Variants of a minibinder against a Eubacteriales Hpt domain-containing protein

The target is an Hpt domain-containing protein from Eubacteriales, and the sequence used here may be one domain of it. The binding site is mostly helical, with a short loop, and combines nonpolar side chains with several basic ones.

Target sequence: MTIKQCYQAMGADFEEIFQRIPSEAMIRKFAVKFPEDKSFAELTKALEQGDVETAFRAAHTIKGLCLTLGFSHLTAPASELTELLRAGRLDGSEALYDQLAQAYNRTVELLRAVD

Starting design, a 77-residue minibinder: SLEERRREARRLIEEAARRAARVIEASGLDEDNPLLEELEDLVLRANENDLEEEEGIDEAERLLKKIERVMEEIEAQ

A model of the two together, with the target as the first chain:
Amino acid sequence: MTIKQCYQAMGADFEEIFQRIPSEAMIRKFAVKFPEDKSFAELTKALEQGDVETAFRAAHTIKGLCLTLGFSHLTAPASELTELLRAGRLDGSEALYDQLAQAYNRTVELLRAVD
Amino acid sequence: SLEERRREARRLIEEAARRAARVIEASGLDEDNPLLEELEDLVLRANENDLEEEEGIDEAERLLKKIERVMEEIEAQ
């Protein structure tokens, strides 16, 4: 599928990112690298270990990538988790992580189908 | 003010992405050229910053300066 079709399938707004980065080729190049970013795996590991500082940095990186790429379906849970972790808290993080993980895994599946 | 810096950083990041797209297309360089890859990475990194935070604005401003230097290097090819 095309990157534009991929954005539609994930529930993101392709026109929003195109207004900021007016190159479908560049958007495709950035987006298909999203699954290669280690931040989600780092977030998972850090939360399992109770390492709030590392988890915060990973969540913050994920939020930044989602904002850049226009992955609005990920931005809300990533932002909420980032703010919880910024405050040094772990209580409530499991629910936010589960929400983010479901949307993340779906997004990665779709991006791997981009031609 | 911090709010003014935020608005300006957002504007400059968007402008840098548009200029970078034009510079890359006009360069005639291969897609795998290290300068093109560096420029694309810098544009991505500049767009990753959380501009609601001062640290994000600081990093974006730093990255914008690097983007200008790399675009000049590409145009000098």

At the start, A17 and R18 in binder helix 1 rest against target loop residues I21 and P22, and the backbone of binder E31 hydrogen bonds to target K29. In binder helix 2, E40 forms a salt bridge with target K29, V43 and L44 lie against target F30, N47 meets target T68, and E48 meets target L65. In the following binder loop, D50 contacts target H60 and E53 pairs with target R86.

All structures and outcomes here are computational predictions, so each verdict rests on a computed score rather than a measured affinity. Each trial mutates the working design, meaning the best binder so far, and is compared with it.

Trial 1 combines N47T and E48L in helix 2 and scores about level with the working design, which is kept. Binder N47 lies against target T68 and makes a backbone hydrogen bond to it, whereas threonine only grazes that residue. Leucine at 48 preserves the contact with target L65. The mutations could each be neutral or could offset one another.

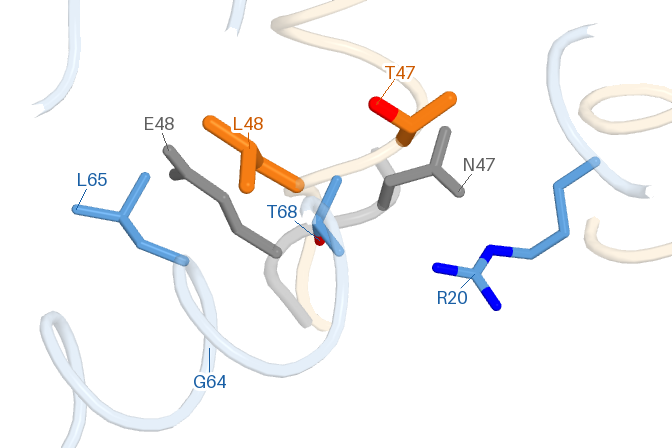
N47T and E48L near target R20, G64, L65 and T68, with old side chains in gray, new ones in orange and target residues in blue. Throughout, dashed lines are the polar contacts of just the one model drawn; a bond that most other predictions lack is treated as absent in the text.

Trial 2 pairs A21V in helix 1 with L44Y in helix 2 and is expected to help. Alanine only brushes target S23 and M26, while valine sits against both and against target P22. Tyrosine keeps the contact with target F30 and reaches target L65. Fuller packing plausibly outweighs the loss of the hydrogen bond from binder E31 to target K29, although neither mutation can be credited alone. Both are carried forward.

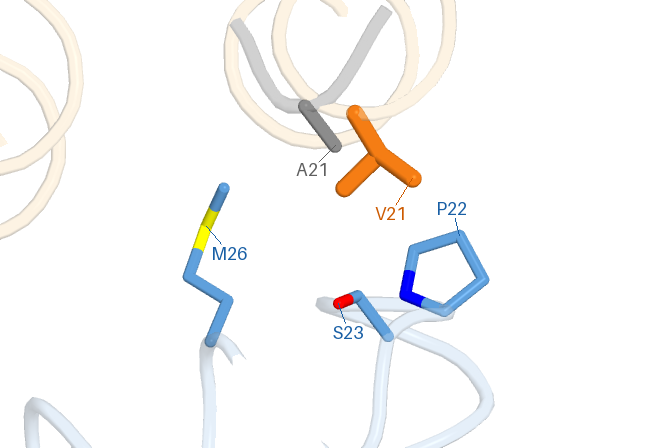
A21V beside target P22, S23 and M26.

Trial 3, V21G, scores below the working design. The binder cannot be placed reliably on the target, so there are no new contacts to inspect. Glycine removes the side chain that meets target P22, S23 and M26, and its flexibility may also weaken helix 1.

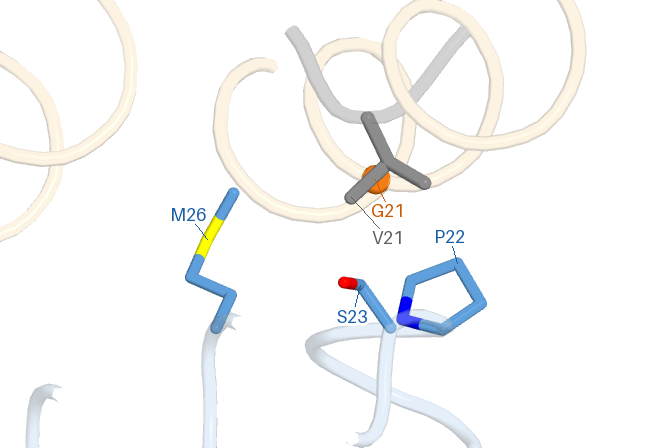
V21G with target P22, S23 and M26.

Trial 4 makes V21T, which the calculation disfavors. Threonine has nearly the shape of valine, with a hydroxyl in place of one methyl group, yet it makes only glancing contact with target P22, S23 and M26. This suggests that the patch, with its proline and methionine, prefers a nonpolar partner.

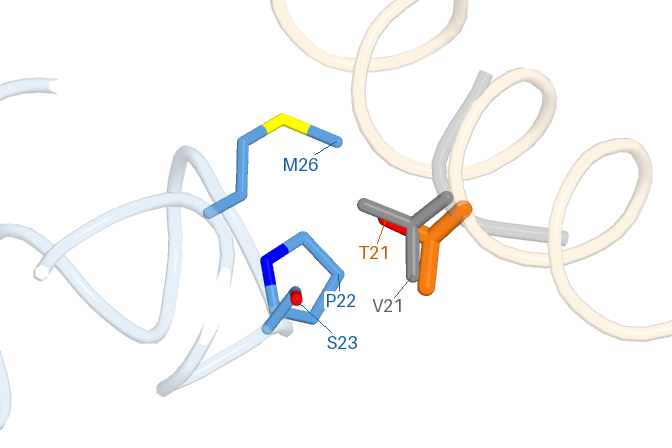
V21T next to target P22, S23 and M26.

Trial 5 introduces V21W and D50N and scores far below the working design, with no dependable model of the complex. Tryptophan may be too large for the space valine occupies by the target loop. Asparagine removes the charge from binder loop residue D50, which touches and hydrogen bonds to target H60 in the working design. The two effects cannot be separated.

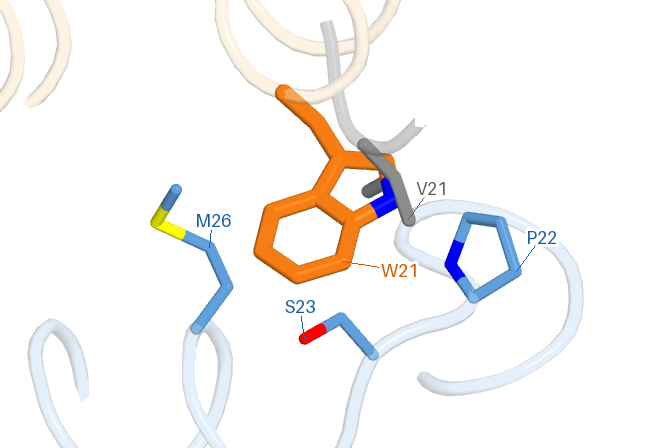
V21W alongside target P22, S23 and M26.

Trial 6, with I24A and E25D in helix 1, is expected to hurt. Alanine gives up a faint contact with target M26, and position 25 has no persistent target contact before or after. The contacts explain little here, although the lower helix propensity of aspartate might contribute.

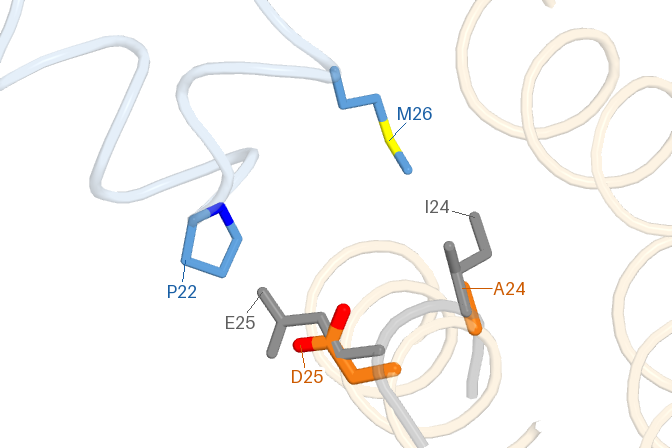
I24A and E25D with target P22 and M26.

Trial 7 combines V21T with E40Q and is strongly disfavored, leaving the placement of the binder uncertain. Glutamine matches the length of glutamate but lacks the charge for the salt bridge to target K29. Because the drop exceeds that for V21T alone, the charge at binder position 40 probably matters.

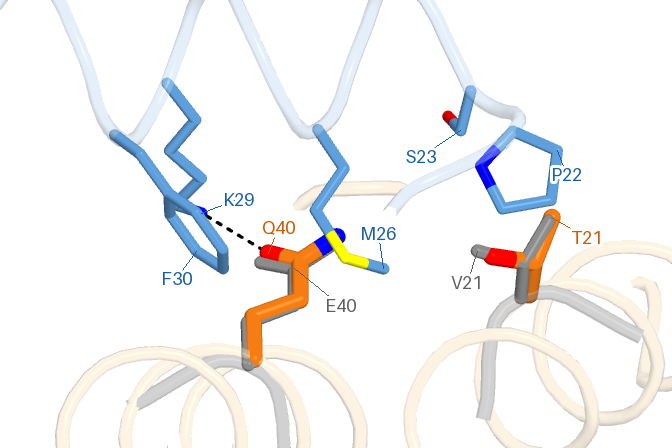
V21T and E40Q near target P22, S23, M26, K29 and F30.

Trial 8 places D41Q and V43L in helix 2 and scores below the working design. Valine at 43 lies against target F30, whereas leucine meets target M26 instead, and the binder shifts on the site. Neither residue at 41 holds a target contact. A poor fit of the longer leucine is therefore a reasonable explanation, though it is not tested alone.

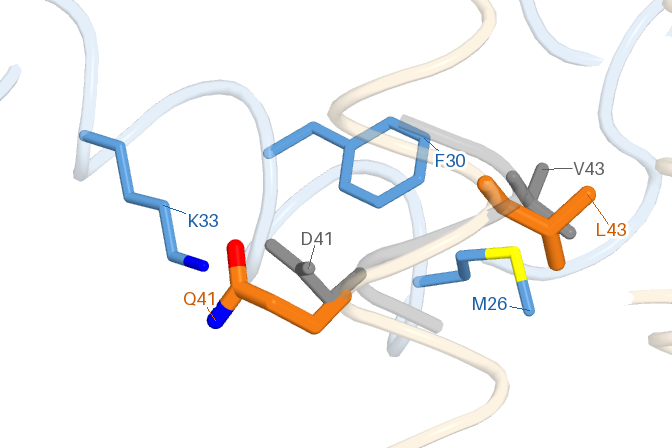
D41Q and V43L with target M26, F30 and K33.

Trial 9, I24F, is expected to hurt considerably. Isoleucine just reaches target M26, and with phenylalanine the calculation finds no reliable binding arrangement. The rigid ring may crowd the target or the binder's own helices, since a light contact does not guarantee spare room.

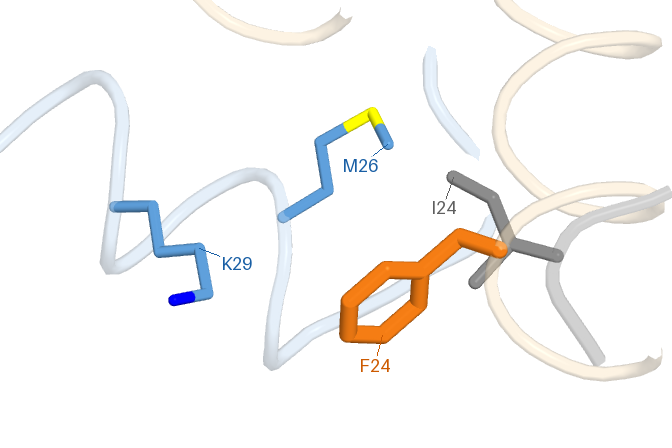
I24F beside target M26 and K29.

Trial 10 makes E40D and D41S and is disfavored by the calculation. Aspartate retains the salt bridge with target K29 but, being one methylene shorter, loses the packing that glutamate makes against that lysine. Binder position 41 again has no lasting target contact, so the lost packing is the more visible candidate for the decline.

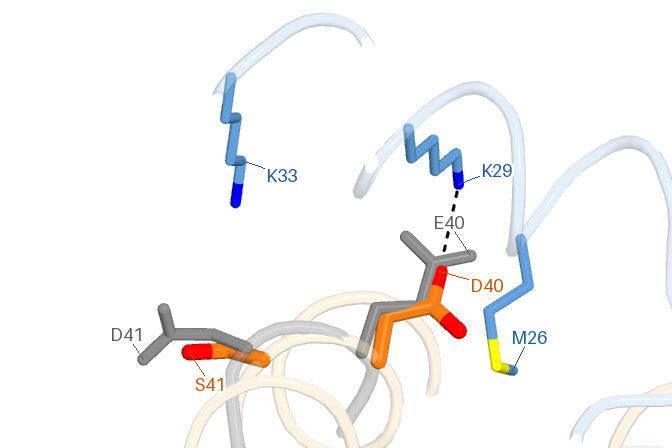
E40D and D41S near target M26, K29 and K33.

Trial 11, Y44F, scores about the same as the working design, so tyrosine stays. Without its hydroxyl, the ring remains on target F30 but exchanges target L65 for T68 and L69. Binder E40 gains contacts with target M26 and F30, and binder E48 with target T68, while binder V43 loses target F30. These gains and losses appear to balance.

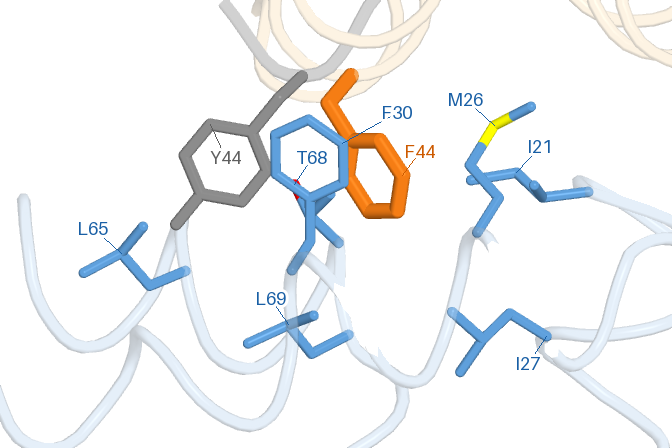
Y44F among target I21, M26, I27, F30, L65, T68 and L69.

Trial 12 combines N47G and E48L and scores far above the working design. Glycine gives up side-chain packing on target T68 but keeps the backbone hydrogen bond. Leucine covers target T68 as well as L65, and binder Y44 gains a contact with target K33. Removing the side chain at 47 may let helix 2 settle closer, where leucine suits the nonpolar surface better than glutamate does. E48L brings no net gain alongside threonine in trial 1, but that design also differs at 21 and 44, so glycine's share is not isolated. Both mutations enter the working design.

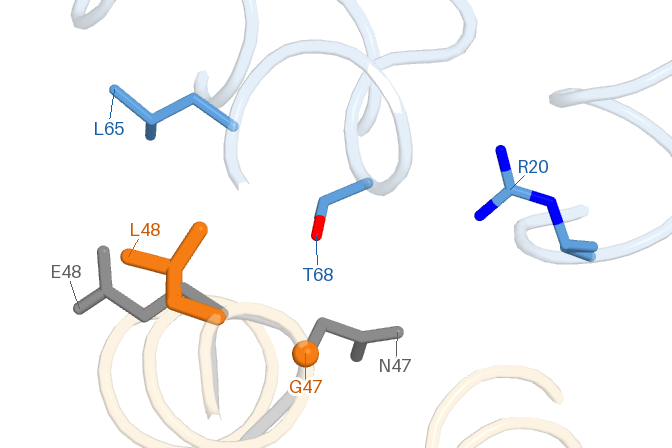
N47G and E48L with target R20, L65 and T68.

Trial 13 introduces Y44W and L48P and is strongly disfavored. Tryptophan keeps target F30, leaves K33, and spreads over target I21, M26, T68 and L69. Proline meets target R20 in place of L65 and T68. Binder E40 gains target F30, but binder V43 loses it, and the hydrogen bond from binder G47 to target T68 disappears. Proline may distort helix 2, or the larger ring may displace it.

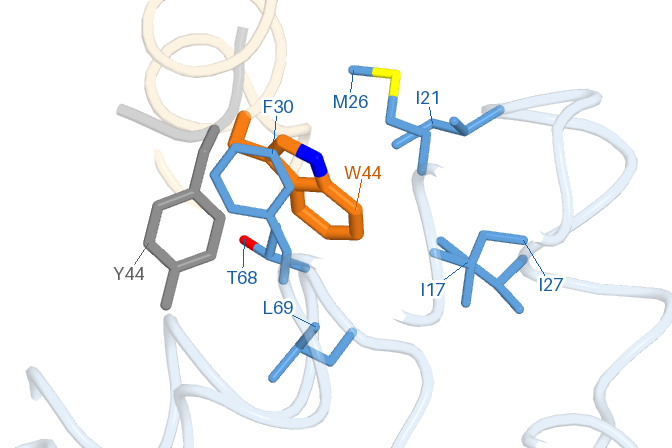
Y44W among target I17, I21, M26, I27, F30, T68 and L69.

Trial 14 tests E40D alone and scores far below the working design. As in trial 10, the salt bridge to target K29 survives while the packing against it is lost. With no second mutation involved, the result suggests that this position needs the reach of glutamate as well as its charge.

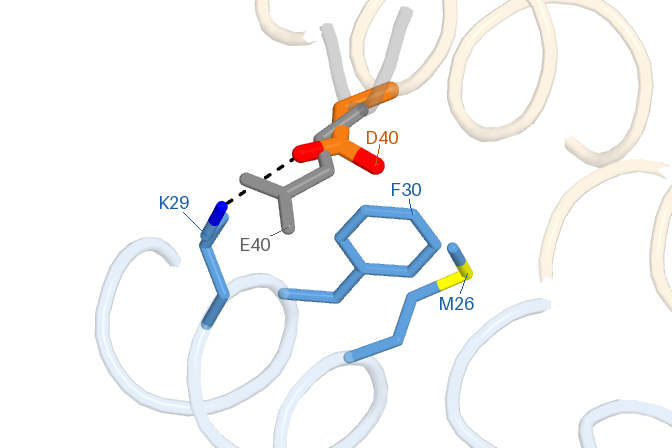
E40D next to target M26, K29 and F30.

Trial 15, with E40Y and Y44L, is expected to hurt greatly and yields no trustworthy complex. Tyrosine at 40 cannot form the salt bridge to target K29, and leucine at 44 removes the ring that lies against target F30 and K33. Either loss, or both, could be responsible.

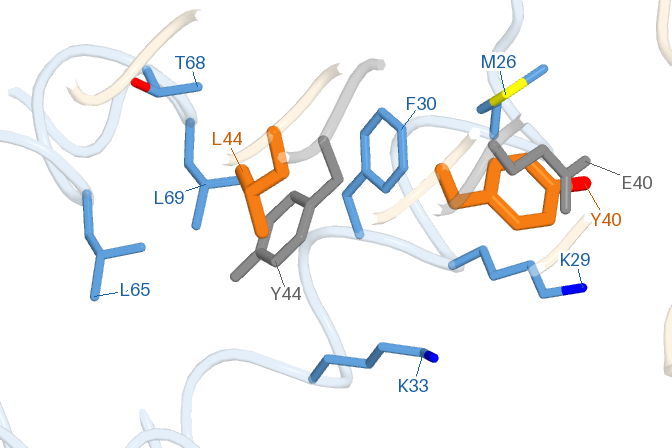
E40Y and Y44L with target M26, K29, F30, K33, L65, T68 and L69.

Trial 16 pairs V21T with N33D, and the calculation strongly disfavors it. Threonine holds on to target S23 but loses P22 and M26, consistent with the weaker packing in trial 4. Binder loop position 33 has no stable target contact in either form, so the contacts do not reveal whether its new charge adds to the penalty.

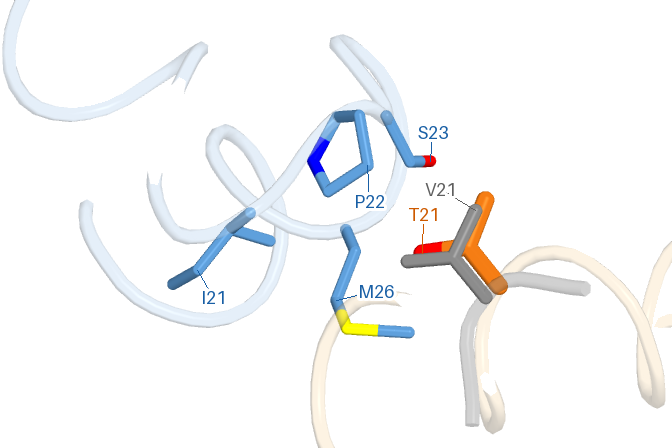
V21T beside target I21, P22, S23 and M26.

Trial 17, N49A in the loop after helix 2, scores above the working design and is carried forward. Neither asparagine nor alanine maintains contact with the target, but binder E52 gains a salt bridge with target R86. The benefit is probably indirect, perhaps through a change in the shape the loop prefers.

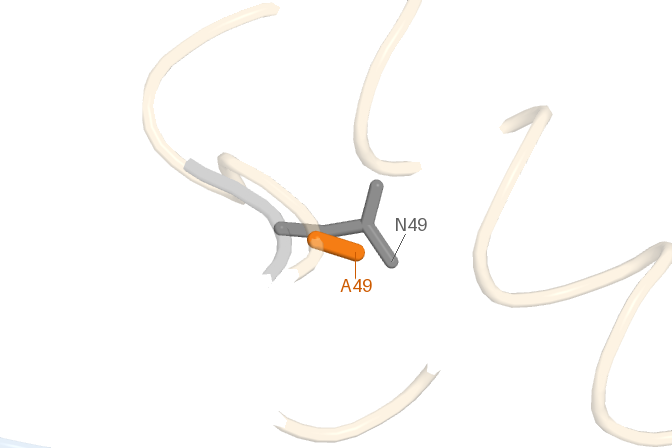
N49A, with no target residue near enough to be drawn.

Trial 18 applies Y44F to this working design and is expected to hurt, so tyrosine is kept. Both rings lie against target F30 and K33, and the contacts do not account for the difference. Since the same mutation is neutral in trial 11, the value of the hydroxyl seems to depend on the surrounding binder residues.

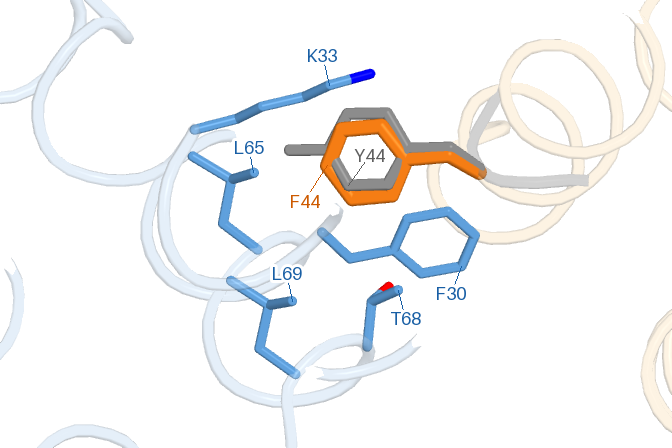
Y44F with target F30, K33, L65, T68 and L69.

The best design overall comes from trial 17. It carries A21V, L44Y, N47G, E48L and N49A, scores far above the start, and has a confidently predicted interface.

Final sequence: SLEERRREARRLIEEAARRAVRVIEASGLDEDNPLLEELEDLVYRAGLADLEEEEGIDEAERLLKKIERVMEEIEAQ

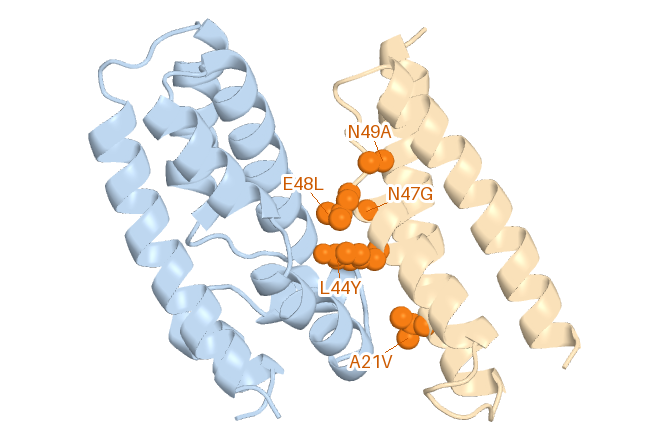
The final complex, with the target in pale blue, the binder in pale orange and side chains that differ from the start as orange spheres.

The predictions favor a binder with closely fitted nonpolar contacts flanked by acidic side chains. On helix 1, this means valine at 21 against target P22, S23 and M26, with binder R18 also on P22. On helix 2, it means glutamate at 40 for target K29, valine at 43 for target F30, and tyrosine at 44 for target F30 and K33. Glycine at 47 and leucine at 48 are favored as a pair, providing a backbone hydrogen bond to target T68 and covering target L65 and T68. In the binder loop, alanine is preferred at 49, while D50 and E52 engage target H60 and E52 also pairs with target R86.

The predictions disfavor glycine or threonine at binder position 21, phenylalanine at 24, aspartate at 40 and, in the final setting, phenylalanine at 44. Tryptophan at 21 or 44, an uncharged residue at 40, leucine at 43 and proline at 48 also appear best avoided, although each is tested only alongside another mutation.